The surface that the binder covered on this hotdog fold thioesterase from Nosocomiicoccus lay near the target's N-terminus. It comprised an exposed β-strand, the loop leading into it and parts of nearby helices, with acidic and aliphatic side chains side by side.

Target sequence: MTNLLEAFNIEIIELNKKRAVIEVDITEAMHQPFGIVHGGMNAVLIETAASLGGTENVEEGYAAGVEINVNHIRPVSSGKLTTTAVPVHIGRTTQVWTAEITNDEGKITAVGRMTLTNMK

Starting design, a minibinder of 65 residues: SEAEFIRLRELIKAAAKRNDVAAIRRLERQLRSWARRANRGFFLSPEFDDGGRVKRVWVYLRDPQ

Folding the sequences together gives this model.
């Protein structure tokens, strides 16, 4: 996680038990061959935001990803992406989070759901 | 407002980039004053390399305490 944050210069904007917000400036490293951000980056961003937020709810450990579902809504080539994750369910062993990615215009570019397991 | 937080955050990032620790400390005081007025919290932590230079700064919003 820390290496990914450094590698892509992902910035944490807000981090709470019930909300996580990250931002990233789009770089060429994120593109597929035709200059559109690879759909897999949406999954990276959603898992990152959900895992950060989910970990805030674990006393001695972290929240690990179990399943992710992503819908790629709008292609994007440049600018900034903002990922906002909020919980649907925070349980003793399992968490479910939803997330949205928006572009510079505030338009949704991806949505997703993340199932996490609490690890000690 | 969060506009002031965003402005202070950008100034802190710029100070970190030029290795200006004193500026980071002055901006932290402004951020603390804003947090009180806005009833919000924040996290601020500079990271230093082995040479004592600012490697990275973490600064983000939190719920109030």
């Amino acid at each position: 996680m820390t290496n990914l944050l450094e590698a892509f210069n992902i910035e944490i904007i807000e981090l709470n038990k019930k909300r996580a917000v990250i931002e990233v400036d789009i770089t060429e490293a994120m593109h597929q061959p035709f200059g559109i951000v690879h759909g897999g980056m949406n999954a990276v961003l959603i898992e990152t935001a959900a895992s950060l937020g989910g970990t805030e709810n674990v006393e001695e450990g972290y929240a690990a990803g179990v399943e992710i579902n992503v819908n790629h809504i709008r292609p994007v080539s440049s600018g900034k992406l903002t990922t906002t994750a909020v919980p649907v369910h925070i349980g003793r062993t399992t968490q479910v989070w939803t997330a949205e990615i928006t572009n510079d215009e505030g338009k949704i570019t991806a949505v997703g759901r993340m199932t996490l397991t609490n690890m000690k | 407002s969060e506009a002031e937080f965003i402005r202070l955050r950008e100034l802190i990032k710029a100070a970190a980039k030029r290795n200006d620790v004193a500026a980071i400390r002055r901006l932290e005081r402004q951020l603390r004053s804003w947090a009180r007025r806005a009833n919000r919290g924040f996290f601020l932590s500079p990271e230093f390399d082995d040479g004592g230079r600012v490697k990275r700064v973490w600064v983000y919003l939190r719920d109030p305490q």

All structures and outcomes described here were computed, and none came from a binding measurement.

In the starting design, the binder's second strand lay along the target strand, with binder L61 forming backbone hydrogen bonds to target I13 and L15. Binder W58 rested against target L5 and I12, and binder Y60 against target I12, I13 and L15. Salt bridges joined binder R9 and K13 to target E11, binder R40 to target E14, and binder R62 to target E56. Each mutant carried one substitution in the binder and was compared with the parent sequence, meaning the best design up to that point.

The predicted effect of R9→K, in the first helix, was negative. Lysine kept the salt bridge to target E11, added packing against that residue and formed a hydrogen bond to the backbone of target I12. These contacts did not explain the decline, but the mutant showed that conserving a charge need not conserve the predicted affinity.

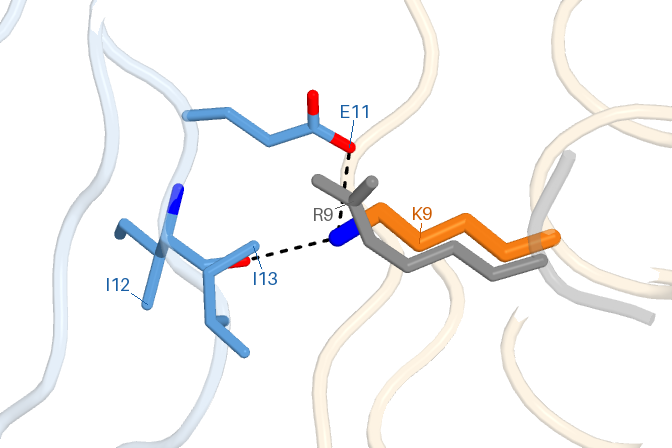
R9→K is shown with target E11, I12 and I13, with the old side chain in gray, the new one in orange and the target residues in blue. Here and below, any dashes link polar atoms that lie close in one sampled model; the text goes by what most predictions agree on, which may be fewer bonds.

F43→L, in the first strand, was expected to reduce affinity. The phenylalanine had made no lasting contact with the target, yet the mutant could not be placed reliably. The aromatic ring may have supported the binder's own fold in a way that the smaller leucine could not.

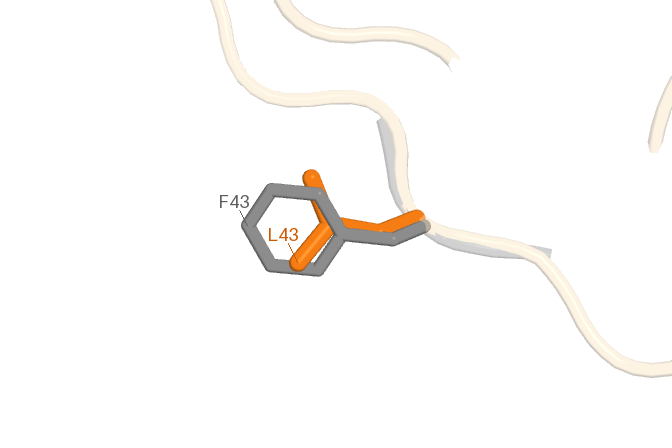
F43→L is shown with no target residue near enough to draw.

For F5→D, the predicted effect was strongly negative. This phenylalanine in the first helix had only grazed target I13, and with aspartate the binding position became uncertain. A short, charged side chain probably could not replace the packing supplied by a large nonpolar ring.

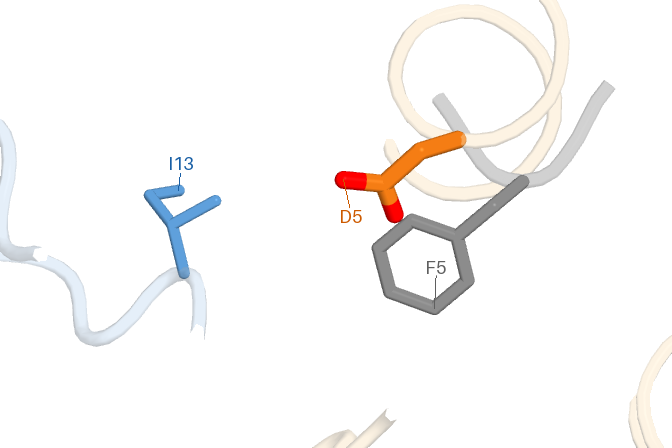
F5→D is shown with target I13, the mutant overlaid on the parent's pose.

E10→R was expected to enhance affinity, and this mutant became the parent sequence. Neither side chain at this position in the first helix held a steady contact with the target, but neighbouring binder R9 gained a hydrogen bond to the backbone of target I12. The benefit may have been indirect, through the placement of R9 or a more positive charge near an acidic surface.

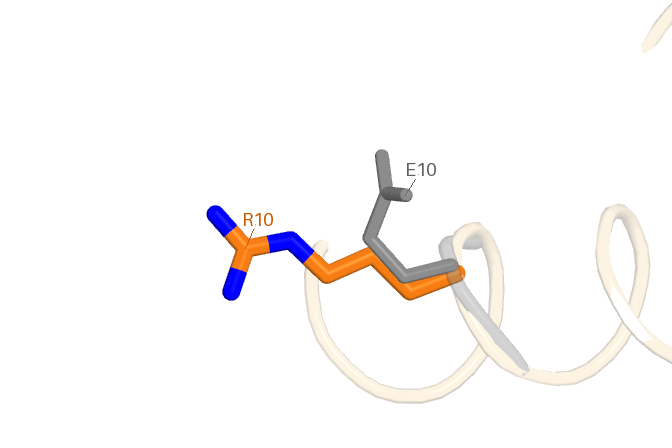
E10→R is shown with no target residue in drawing range.

K55→P, in the second strand, had a negative predicted effect. Lysine had formed a salt bridge with target E6, whereas proline made no steady contact. Binder R56 also left target E6, turning to target E11 and the backbone of target I10. Losing both bridges to E6 was a plausible cause, and proline, which lacks a backbone NH, may also have disturbed the strand.

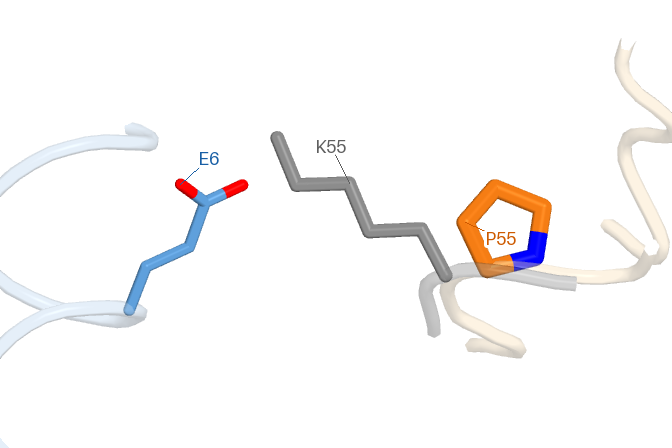
K55→P is shown with target E6.

The loop substitution R40→N was expected to reduce affinity. Arginine had paired with target E14, and the shorter, neutral asparagine did not engage the target. Binder R56 again traded target E6 for target E11 and the backbone of target I10, so the cost could have come from either lost salt bridge.

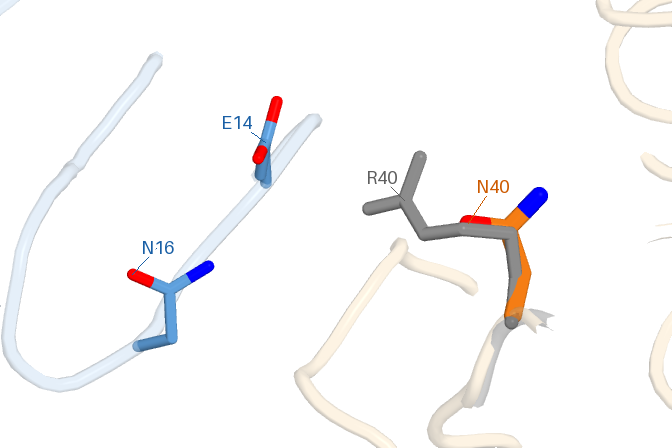
R40→N is shown with target E14 and N16.

With R56→N, in the second strand, the predicted effect was negative. Arginine had lain against target E6 and formed a salt bridge with it, while asparagine found no stable partner. Binder R9 gained packing against target I13, but binder W58 lost its contact with target L5, and binder R10 came near the like charge of target K80. This end of the strand appeared to have loosened.

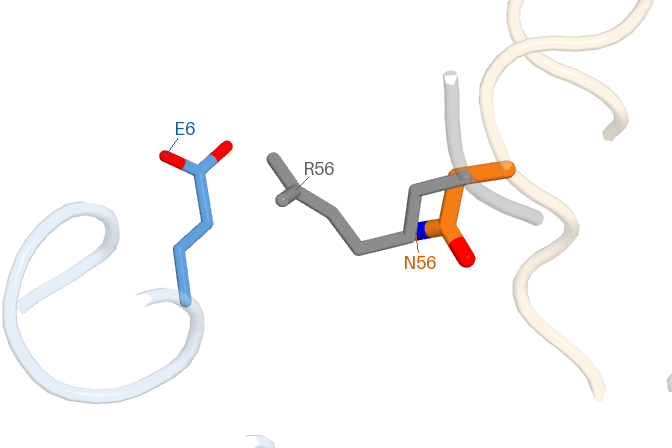
R56→N is shown with target E6.

R9→Q was expected to reduce affinity. Glutamine preserved the hydrogen bond to the backbone of target I12 but could not form the salt bridge with target E11. Binder K13 gained packing against E11, while like charges approached each other at two places, binder E2 with target E14 and binder R10 with target K80. Since lysine had also fallen short, arginine's length and broad guanidinium group probably mattered along with its charge.

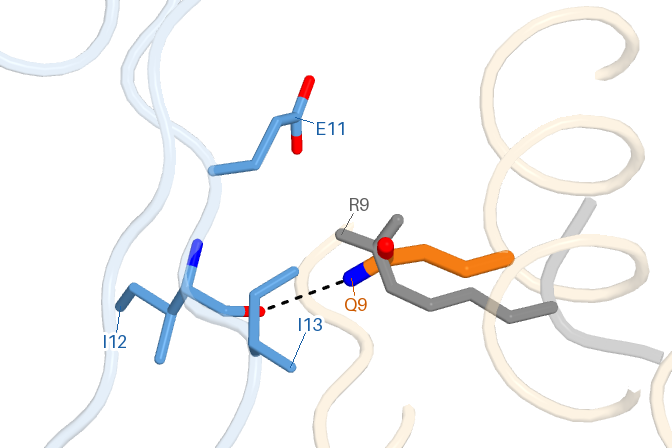
R9→Q is shown with target E11, I12 and I13.

The predicted effect of R9→Y was large and negative. Arginine had reached both target E11 and the backbone of target I12, whereas the tyrosine mutant had no dependable binding position. A rigid, neutral ring was probably a poor match for this polar site.

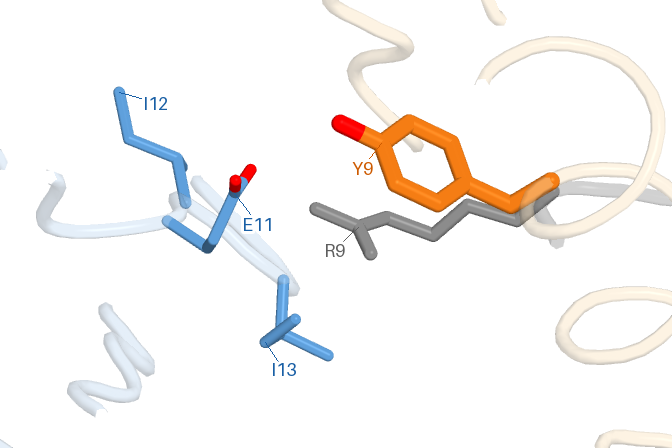
R9→Y is overlaid on the parent's pose, beside target E11, I12 and I13.

R56→H had a positive predicted effect and was carried into the parent sequence. Arginine's packing and salt bridge with target E6 gave way to a hydrogen bond from histidine to target E11, while binder R9 lost its bond to the backbone of target I12. A positive charge was therefore not required at position 56. Histidine's ring may have reached E11 in a geometry unavailable to asparagine, although the contacts alone did not explain the net gain.

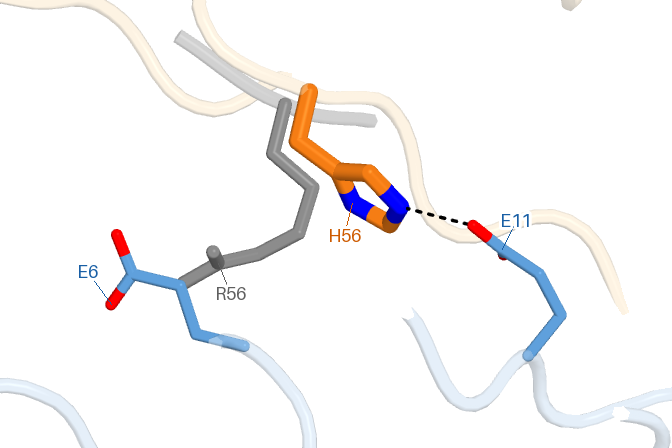
R56→H is shown with target E6 and E11.

K13→F, in the first helix, was expected to reduce affinity. The salt bridge from lysine to target E11 was replaced by simple packing against the same residue. A nonpolar ring offers a carboxylate no compensating charge, which likely made this a poor exchange.

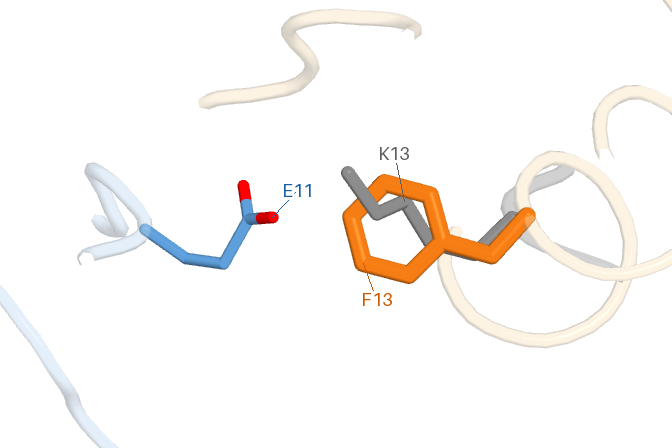
K13→F is shown with target E11.

For R62→F, at the end of the second strand, the predicted effect was strongly negative. Arginine had formed a hydrogen bond to the backbone of target L15 and a salt bridge to target E56. A phenylalanine side chain can do neither, which may be why no reliable arrangement of the complex emerged.

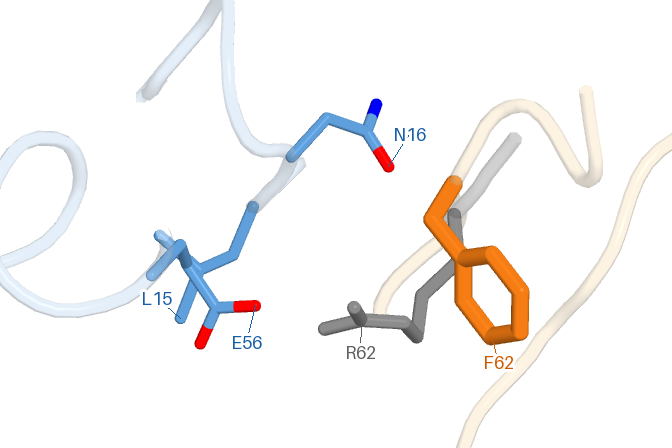
R62→F is overlaid on the parent's pose, beside target L15, N16 and E56.

V57→G was expected to reduce affinity sharply. Valine had only brushed target E11, yet the mutant's position on the target was unresolved. Branched valine favors a β-strand and glycine makes one flexible, so the substitution may have destabilized the strand that carried much of the interface.

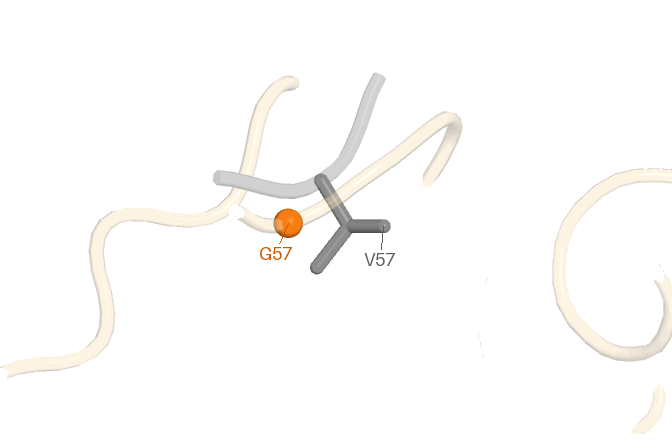
V57→G is overlaid on the parent's pose, with no target residue close enough to draw.

F5→M had a strongly negative predicted effect. As with aspartate, a light contact with target I13 gave way to an uncertain binding position. Methionine is nonpolar, so hydrophobicity alone seemed insufficient here. The flat ring may have been needed to seat the first helix against the rest of the binder.

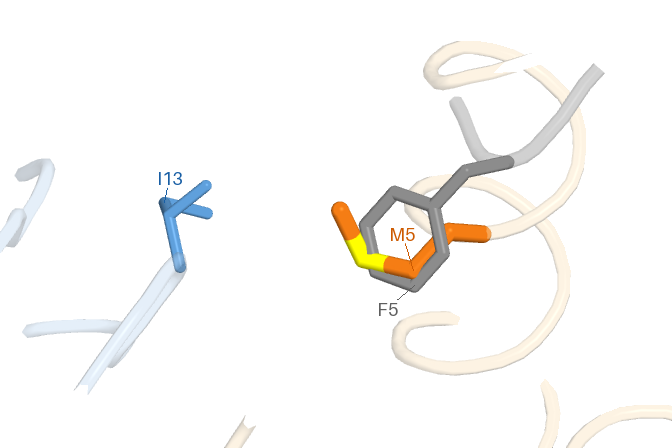
F5→M is shown with target I13.

I6→F, in the first helix, was expected to enhance affinity, and the mutant became the parent sequence. Isoleucine had made no steady contact, whereas the larger phenylalanine packed against target I13. Binder R9 regained its hydrogen bond to the backbone of target I12, and binder R40 lost its salt bridge with target E14. Covering a nonpolar side chain, together with the restored bond, apparently outweighed that loss.

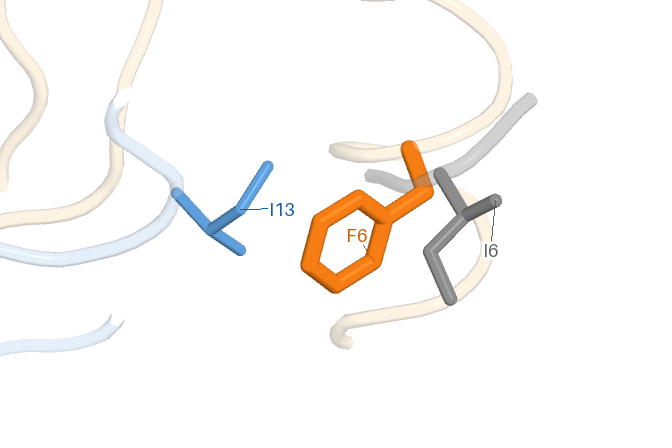
I6→F is shown with target I13.

R9→Y, made in this new parent sequence, was again expected to reduce affinity greatly. Arginine had held target E11 and the backbone of target I12, and without it the complex could not be modelled with confidence. The substitutions at binder positions 6 and 56 had not made tyrosine acceptable.

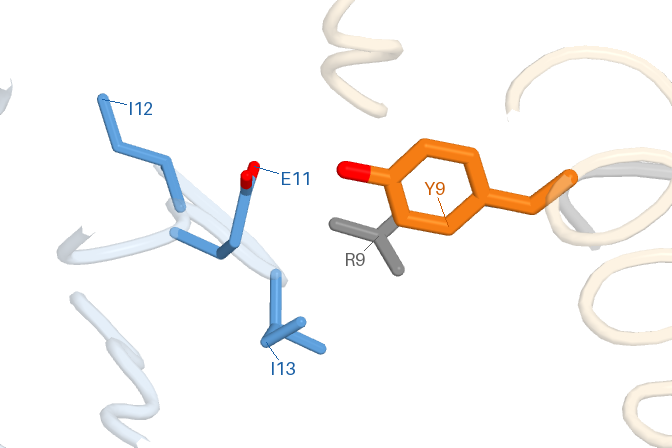
R9→Y is overlaid on the updated parent's pose, beside target E11, I12 and I13.

The predicted effect of S33→D, in the second helix, was about neutral, and the parent sequence was retained. Neither serine nor aspartate made a lasting contact with the target. Binder R40 recovered its salt bridge with target E14 without a clear benefit, suggesting that this bridge was not decisive.

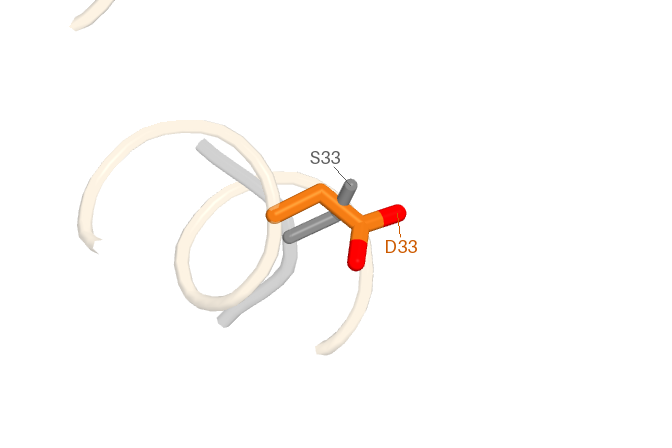
S33→D is shown with no target residue near enough to draw.

The best design combined I6→F, E10→R and R56→H. Its predicted binding was far better than that of the starting design, and its interface was modelled with confidence.

Final sequence: SEAEFFRLRRLIKAAAKRNDVAAIRRLERQLRSWARRANRGFFLSPEFDDGGRVKHVWVYLRDPQ

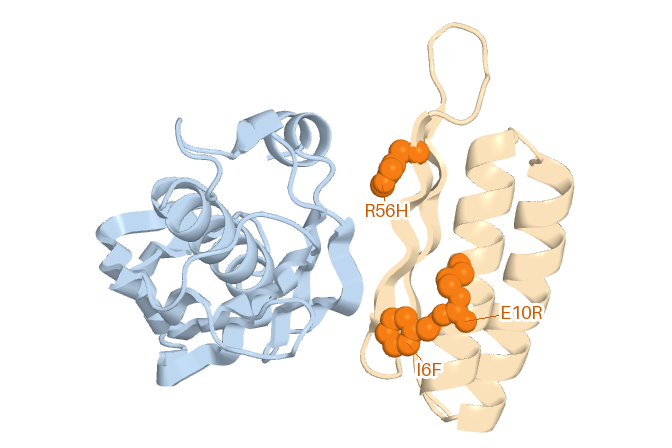
The whole final complex is shown with the target in pale blue, the binder in pale orange and the side chains that differ from the start as orange spheres.

Overall, the predictions favored a binder that paired a strand with target I13 and L15 through the backbone of binder L61 and covered target L5, I12, I13 and L15 with aromatic side chains at binder positions 6, 58 and 60. Binder D63 added hydrogen bonds to target N16, despite lying near the like charge of target E14. Of these binder positions, only 6 was varied, so the other roles rested on modelled contacts alone.

Around that centre, the predictions favored basic or hydrogen-bonding partners for the target's glutamates: binder R9, K13 and H56 for target E11, binder K55 for target E6, and binder R62 for target E56. Arginine was also preferred at binder positions 10 and 40, though neither held a steady contact in the final design. The predictions disfavored aromatic replacements at binder positions 9, 13 and 62, proline or glycine in the pairing strand, and the loss of binder F5, F43 or V57, which made little or no contact with the target but probably kept the binder in shape.